# Shaping a minibinder for a bacterial metallophosphoesterase

The target, a bacterial metallophosphoesterase: MKRFRTGWISDIHLGSKGSKADALLQFLREYEFEKLYIVGDFIDVWQLRRGIYWPQAHNDVIQKILRAGRKGTHVIYIPGNHDEFVAHFFGHFGAVEIMPRDIHTTADGRRLLVIHGHELDTVVQNIKWLAFVGDVGYQLLLKLNAPVNTFRRLFGLGYWSLSAYVKKSVKNAVSFIGAFENAIVQYAQADKVEGVVCGHIHSPVIRTIESTTYYNSGDWVESLSALVEDFNGHIELVTNFAVDATGRPPTHLDHHDDDEPATPTAPLPAPASL

The starting design, a 72-residue minibinder: MSNLMMLQMLMLILAVADGENLNEVVDEYVTDPELAAKLKKMLDENPDASQSETTKKIIKIFFDHDDELKAQ

Backbone model:
């Protein structure tokens, strides 16, 4: 059992066949927290509407989290886009607190905004539109550069360096991950925090952008990652959970918890597309 | 599905995992009497269902009921 001050898990997508619930159960057995954030996309209602899939492991994840709350873990659920309304109707379910966003203070005094990140989808689309306009301008620049490039080659000037610089800048602005990271940092700066923790894009990373540290907890579909804070305020990504062909962790993992989940059943086939 | 129906469905999913008395949770949180009756009938007819089977049936009842409301 590894003890940390705070944990962040996100984008679990219970109800989806892609959810690696057994790997998450391994994480929840190995790690204990004073505070645990569930940062959006916990239950995939969209996928459930297309076809109902709910194996025992998905149920066991919910049970494990609720039991952790009863045993003294401060569990905070930050809803995603499709269940944001939940925070407006009730603030708790048992020991689990439900909030649309939170400001977490690390052990070393840094303030971190905690949001899912879906709030930025419109902003990211607007950035992509502006990058598309810039790419059209880049293509126009390339057409206008043909005579200039012929002239520059005759004098040995660095033609490719200007074009490469513009192309790199446009590509970075068009990159979905880069656009999201910049947008969420700018969004967080309005709250005058030292950092921001989110999920949503399934891209686990810790990165400082200007004076703001961006933390992304990733997901439990593909990256199988979480963020943890030690008692000194140091935050790191935790990865490398072993799964078998069914998504089940190896049976030899240490089981110090008396709440060990029941043996999971094999996942059902993917539901038919509606 | 209305935000209220979605909330009620999610609360029942959590209640199943928590091992709560589902008849009491339905009485407390499900406001549509026809939907509550469907849920209670399912619970009465399936006393030995696993938590995952119960959750599947709850989800289906909510989506089917929503579809019936939309057809009206």
């Amino acid at each position: 059992m590894k003890r940390f001050r705070t944990g962040w898990i996100s984008d679990i997508h219970l109800g989806s066949k892609g959810s690696k619930a057994d790997a998450l159960l391994q994480f929840l057995r190995e790690y204990e927290f004073e505070k645990l954030y569930i940062v959006g996309d916990f239950i995939d209602v969209w996928q459930l509407r297309r076809g109902i899939y709910w194996p025992q492991a998905h149920n066991d994840v919910i049970q494990k989290i609720l039991r952790a709350g009863r045993k003294g873990t401060h569990v905070i659920y930050i809803p995603g886009n499709h269940d944001e309304f939940v925070a407006h109707f009730f603030g708790h379910f048992g020991a689990v607190e439900i909030m649309p966003r939170d400001i977490h203070t690390t052990a070393d005094g840094r303030r971190l905004l905690v949001i899912h990140g879906h709030e930025l989808d419109t902003v990211v689309q607007n950035i992509k539109w502006l990058a598309f306009v810039g790419d059209v301008g880049y293509q126009l620049l390339l057409k206008l550069n043909a005579p200039v490039n012929t002239f520059r080659r005759l004098f040995g000037l660095g033609y490719w360096s200007l074009s490469a610089y513009v192309k790199k800048s446009v590509k970075n602005a068009v990159s979905f991950i880069g656009a999201f990271e910049n947008a969420i940092v700018q969004y967080a700066q309005a709250d005058k925090v030292e950092g921001v923790v989110c999920g949503h894009i399934h891209s686990p990373v810790i990165r400082t952008i200007e004076s703001t540290t961006y933390y992304n907890s990733g997901d439990w579909v593909e990256s199988l990652s979480a963020l943890v804070e030690d008692f000194n305020g140091h935050i790191e990504l935790v990865t490398n959970f072993a799964v078998d062909a069914t998504g089940r962790p190896p049976t030899h993992l240490d089981h110090h918890d008396d709440d060990e989940p029941a043996t999971p059943t094999a996942p059902l086939p993917a539901p038919a597309s509606l | 599905m209305s935000n209220l129906m979605m909330l009620q469905m999610l609360m029942l999913i959590l209640a199943v995992a928590d091992g709560e008395n589902l008849n009491e949770v339905v009485d407390e949180y499900v406001t549509d009497p026809e939907l509550a009756a469907k849920l209670k009938k399912m619970l009465d007819e399936n006393p030995d269902a696993s938590q995952s089977e119960t959750t599947k049936k709850i989800i289906k009842i909510f989506f089917d009921h929503d579809d019936e409301l939309k057809a009206q």

The site is a largely hydrophobic surface with polar edges. Binder helix 1 runs from the target's F85 and F89 past F93, I62 and L66 to R70. Binder helix 4 covers the target's L48, I52 and W54, and reaches its polar Q56 and N59.

All structures and outcomes here are computed rather than measured, so real binding may differ. Each trial edits the best design so far.

## The faces of helices 1 and 4

Binder L14 rests against the target's I62 and F93. How does L14→E fare compared with the starting design?

Prediction: It fares worse. The variant has no reliable placement on the target, probably because a charged carboxylate is costly to bury among nonpolar side chains.

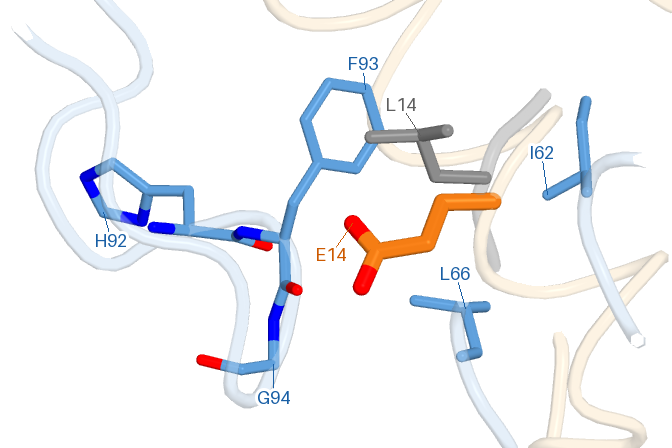
L14→E near target I62, L66 and F93, with the old side chain gray, the new one orange and target residues blue. Dashes in these pictures mark polar contacts in a single prediction; the text follows the consensus of the predictions, so the two can differ.

Binder T55 lies against the target's W54. Is T55→K a gain-of-affinity edit?

Prediction: No, expected affinity drops sharply. No dependable complex emerges. Lysine is likely too long, and too highly charged, for the space a compact threonine fills beside the indole ring.

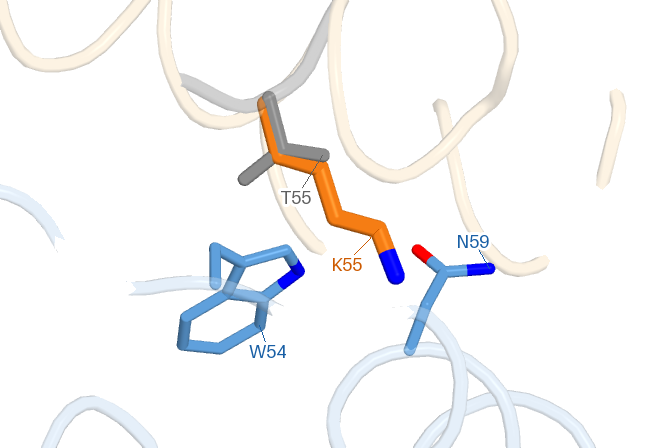
T55→K laid onto the earlier design's pose, with target W54 and N59.

Binder K56 stretches along the target's I52 and W54. Does K56→G give a design at least as good as the start?

Prediction: No, it falls short. Where this variant would sit is uncertain. Glycine removes the carbon chain that covers those residues and may also loosen the helix.

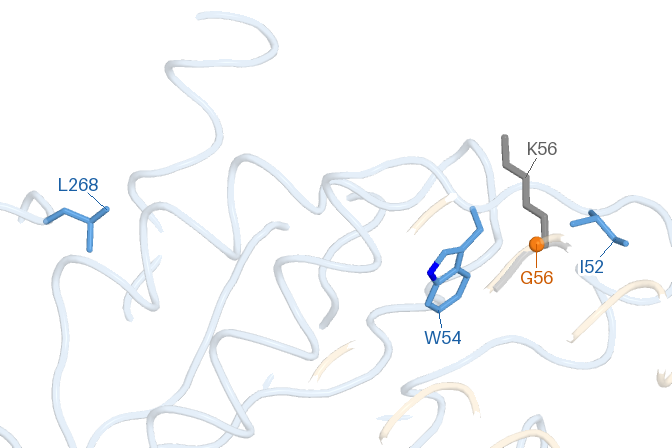
K56→G beside target I52, W54 and L268.

## Helix 2, on the periphery

Binder E28 has no consistent contact with the target. Is modelled binding lower or higher after E28→R?

Prediction: Much higher, and this becomes the best design so far. R28 finds no regular partner either, while binder M6 and L10 lose touch with target V45 and I43, respectively. The contacts do not explain the gain, though a longer-range effect of charge is possible.

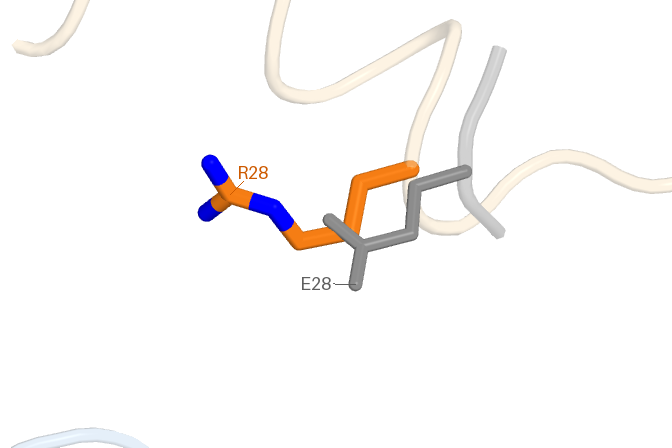
E28→R, with no target residue close enough to be drawn.

## The polar end of helix 4

Binder Q51 hydrogen-bonds to the target's Q56 and makes a backbone hydrogen bond with its N59. How does Q51→T compare with the best design so far?

Prediction: It does worse. T51 keeps both bonds and adds another to target N59, so the contacts offer no clear reason. Perhaps a short, branched side chain suits this spot less well.

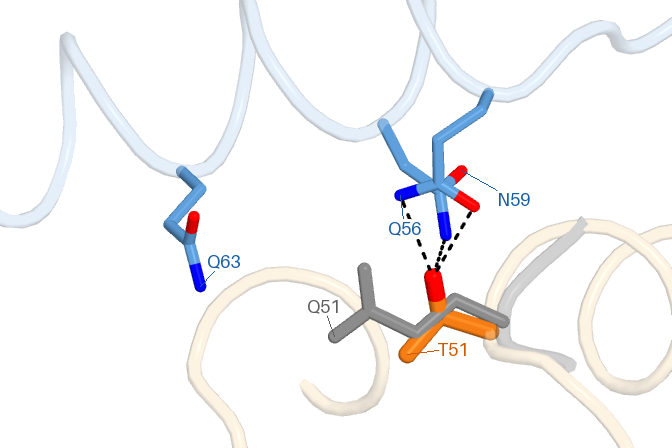
Q51→T among target Q56, N59 and Q63.

Q51→A replaces the same link to target Q56 and N59 with a methyl group. Does it raise affinity?

Prediction: No, computed affinity falls steeply. A51 only grazes target N59. Since threonine keeps the hydrogen bonds and costs less, a polar side chain seems to matter here.

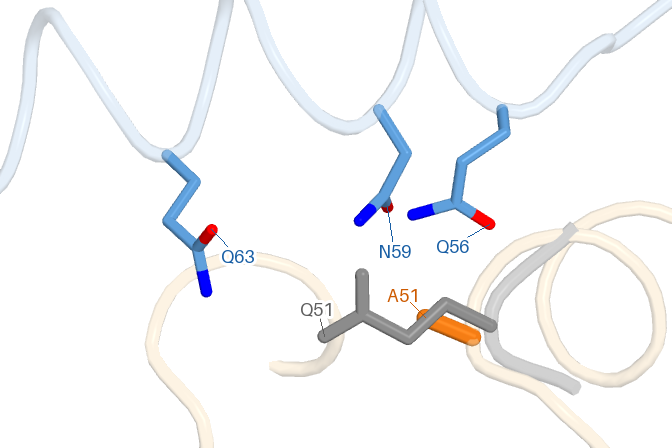
Q51→A with target Q56, N59 and Q63.

## Around the target's F93, W54 and L48

Binder M11 now touches the target's F93, and binder K56 lies across its I52 and W54. Does M11→I + K56→Q at least match the best design so far?

Prediction: Yes, and surpasses it, so both edits are carried forward with R28. I11 still meets target F93. Binder Q56 keeps lysine's contacts and adds a hydrogen bond to the backbone of target W54. That bond may help, but the gain cannot be assigned to either edit alone.

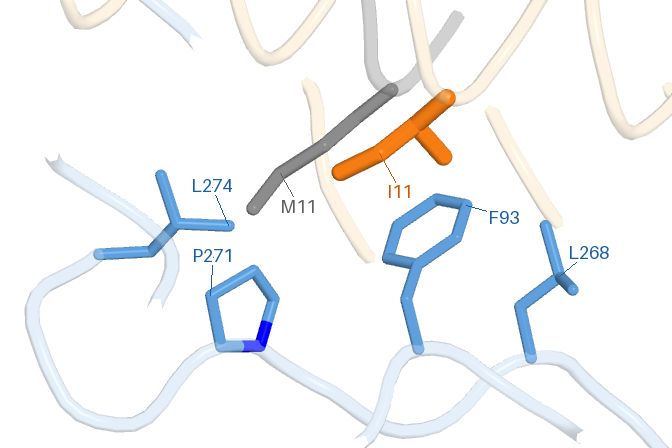
M11→I near target F93, L268 and P271.

Binder Q56 now touches target I52 and W54 and bonds to the latter's backbone. Is predicted binding lower or higher after Q56→F?

Prediction: Lower. F56 touches only target I52. Binder Q51 changes partners, and binder A17 loses its contact with target N59 and its backbone bond to target Q63. A phenyl ring cannot replace the amide's hydrogen bond, and its bulk may shift the binder.

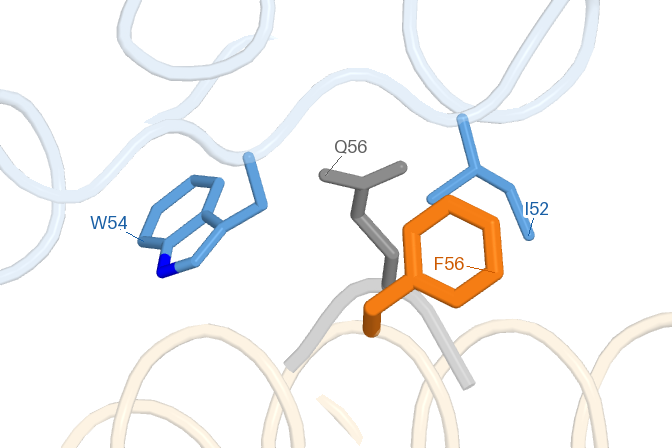
Q56→F beside target I52 and W54.

Farther along helix 4, binder F63 covers the target's L48, R49 and I52. How does F63→V fare against the best design so far?

Prediction: It fares worse. V63 just brushes target R49, and contacts rearrange elsewhere, with binder I11 leaving target F93. Valine is hydrophobic but apparently too short to span this patch.

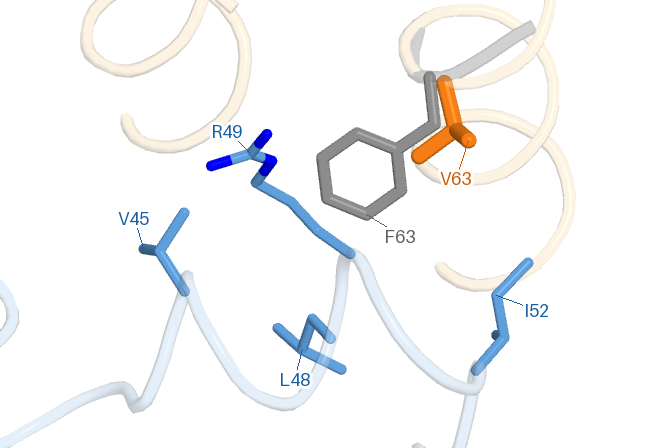
F63→V with target V45, L48, R49 and I52.

Binder Y29 has no regular target partner at this stage, while binder Q56 engages target I52 and W54. Does Y29→F + Q56→M improve affinity?

Prediction: No, the pair reduces expected affinity. F29 also lacks a partner. M56 keeps the packing but loses the hydrogen bond to target W54, and binder Q51 loses its backbone bond with target N59. This fits a useful role for the amide at binder position 56, although Y29→F could share the blame.

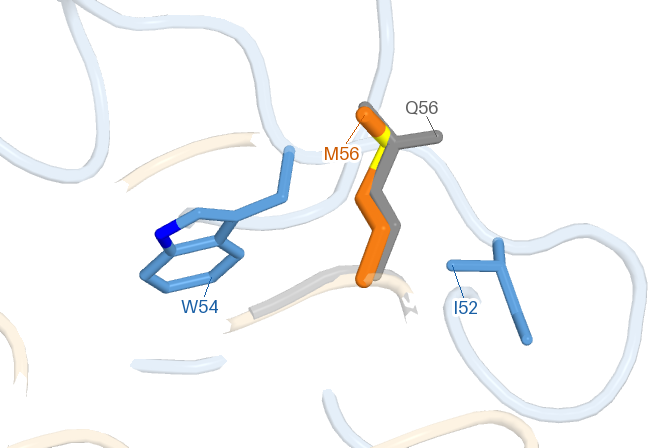
Q56→M against target I52 and W54.

## Along helix 1 and its neighbours

Binder M9 touches the target's V45. Binder A17 nestles against target N59 and I62, with a backbone hydrogen bond to Q63. Does M9→V + A17→W hold level with the best design so far?

Prediction: No, it falls far short. The binder cannot be placed with any certainty. Crowding by tryptophan is a plausible cause, but this trial does not separate the edits.

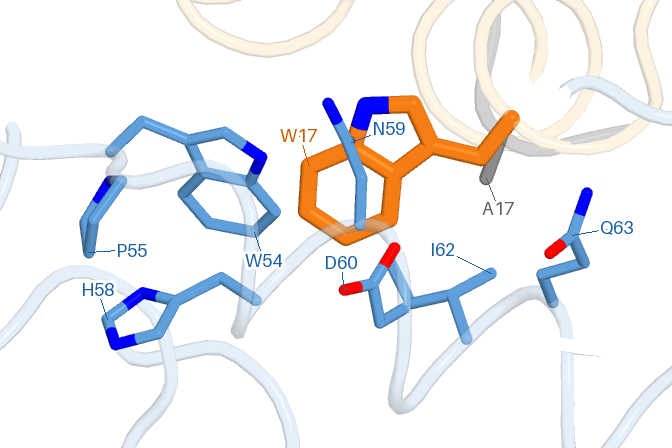
A17→W laid onto the earlier design's pose, near target W54, N59, I62 and Q63.

Binder N3 touches and hydrogen-bonds to the target's H88, while binder R28 has no consistent partner. Is modelled binding lower or higher after N3→Y + R28→N?

Prediction: Neither; it is essentially the same, and the edits are not kept. Y3 leans on target F85 instead, binder M6 regains target V45, and N28 remains unpartnered. Both edits may be neutral, or their effects may cancel.

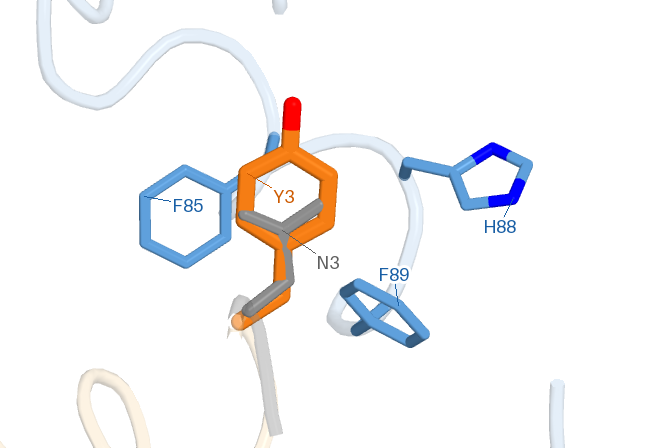
N3→Y near target F85, H88 and F89.

A17→W by itself changes the alanine beside target N59, I62 and Q63 while leaving binder M9 intact. How does it compare with the best design so far?

Prediction: It does far worse, again without a trustworthy bound arrangement. Tryptophan alone is enough to cause a large loss, probably because the helix runs too close to the target to fit its rings.

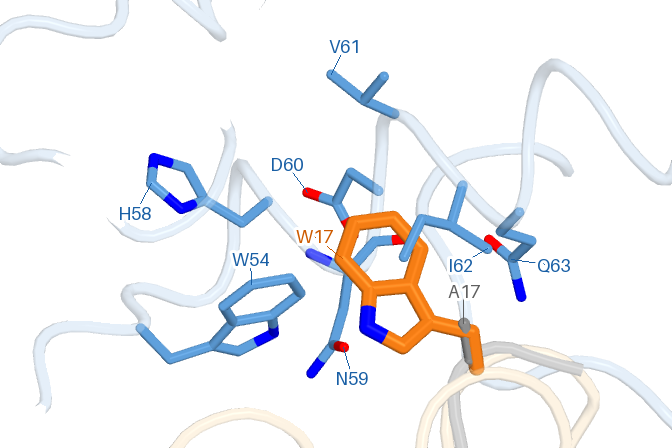
A17→W overlaid on the earlier design's pose, among target H58, N59, I62 and Q63.

A17→L + E20→R changes that same closely held alanine, along with a binder loop residue that has no lasting target contact. Does the pair gain affinity?

Prediction: No, computed affinity is greatly reduced. No convincing complex forms. The loop edit may contribute, but taken with the tryptophan result, this suggests that even leucine is too large for position 17.

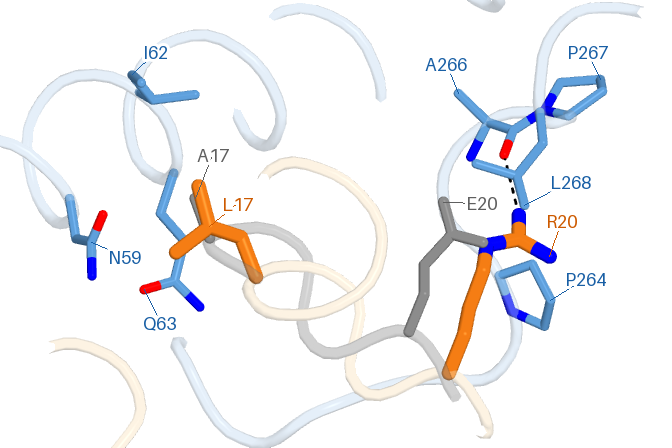
A17→L + E20→R with target N59, I62, Q63, P264 and P267.

Binder L10, in the middle of helix 1, contacts the target's F85. Is L10→P at least as good as the best design so far?

Prediction: No, it falls short. P10 only skims target I43, and binder A17 loses its hold on target N59 and Q63 as other contacts shift. Proline lacks the backbone NH that a helix needs, so it probably distorts the helix as well as removing a hydrophobic contact.

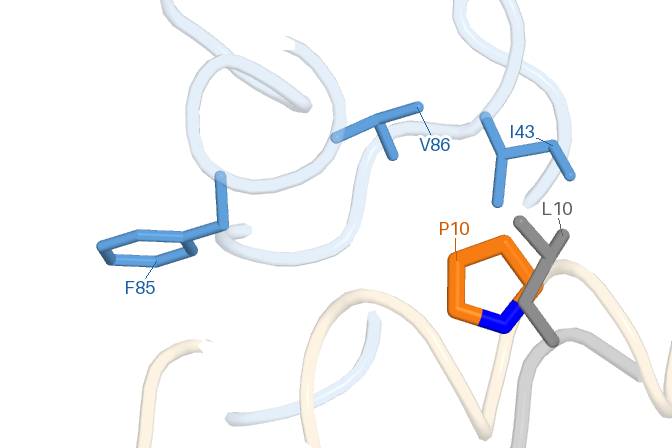
L10→P near target I43, F85 and V86.

Binder R28 still has no regular contact with the target. Is predicted binding lower or higher after R28→E, which restores the starting residue?

Prediction: Lower. E28 has no partner either, so contacts again give no explanation. Arginine beats glutamate in both backgrounds, and asparagine is tolerated alongside N3→Y. Avoiding negative charge here may therefore matter more than supplying positive charge.

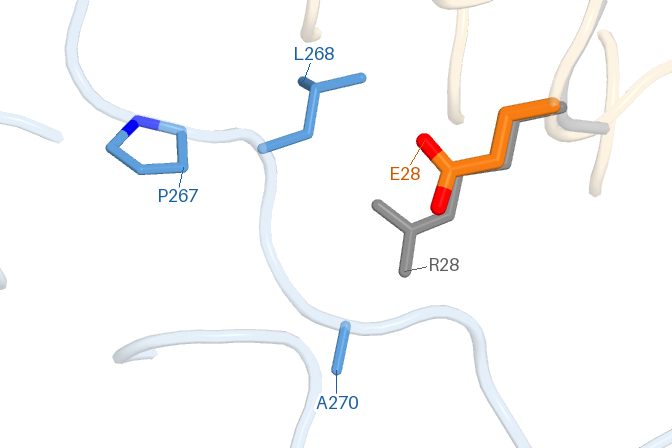
R28→E with target P267, L268 and A270.

Binder L14 sits against the target's I62 and F93. How does L14→F fare compared with the best design so far?

Prediction: It fares better, and the edit is kept. F14 retains both contacts and also reaches target F42 and L66. The larger ring likely fills this hydrophobic hollow more completely, which also fits the poorer result for glutamate.

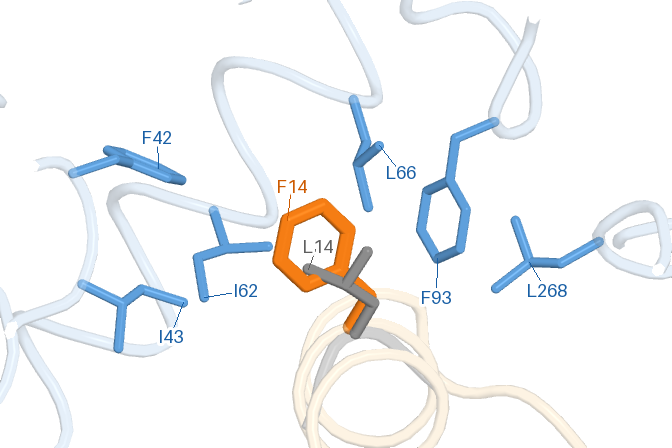
L14→F among target F42, I62, L66 and F93.

## The whole interface

The best design overall: MSNLMMLQMLILIFAVADGENLNEVVDRYVTDPELAAKLKKMLDENPDASQSETTQKIIKIFFDHDDELKAQ

It carries M11→I + L14→F + E28→R + K56→Q and is predicted to bind far better than the start, with a confidently modelled interface.

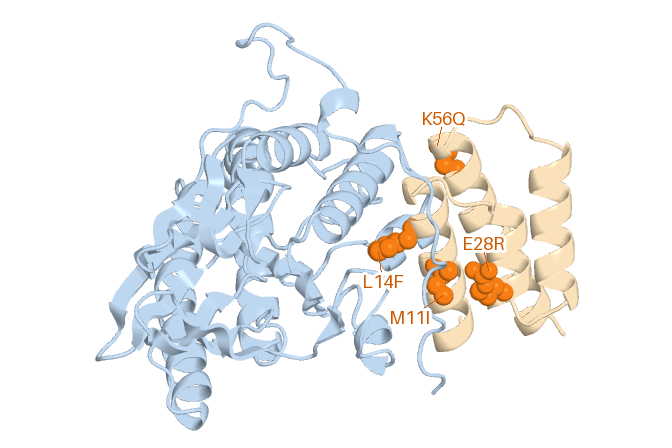
The final complex, with the target pale blue, the binder pale orange and side chains that differ from the start as orange spheres.

## What this target wants from a binder

On helix 1, the predictions favor a hydrophobic face with side chains sized to the available room. That means an aromatic ring at binder position 14 and a small alanine at 17. Binder M6, L7, I11 and I13 cover target F85, F89, F93 and W54, respectively, and binder D18 forms a salt bridge with target R70, though no trial isolates these.

On helix 4, they favor polar side chains near target W54 and N59: glutamine at binder position 51, compact threonine at 55, and at 56 a glutamine that can bond to the target's backbone. Farther along, binder position 63 does better with phenylalanine's reach across target L48, R49 and I52.

At binder position 28, they favor arginine over glutamate. R28 touches target P267 in the final complex, but its advantage appears before that contact does.

The predictions argue against glutamate at binder positions 14 and 28, lysine at 55, bulk at 17, shorter side chains at 51 and 63, phenylalanine or glycine at 56, and proline at 10.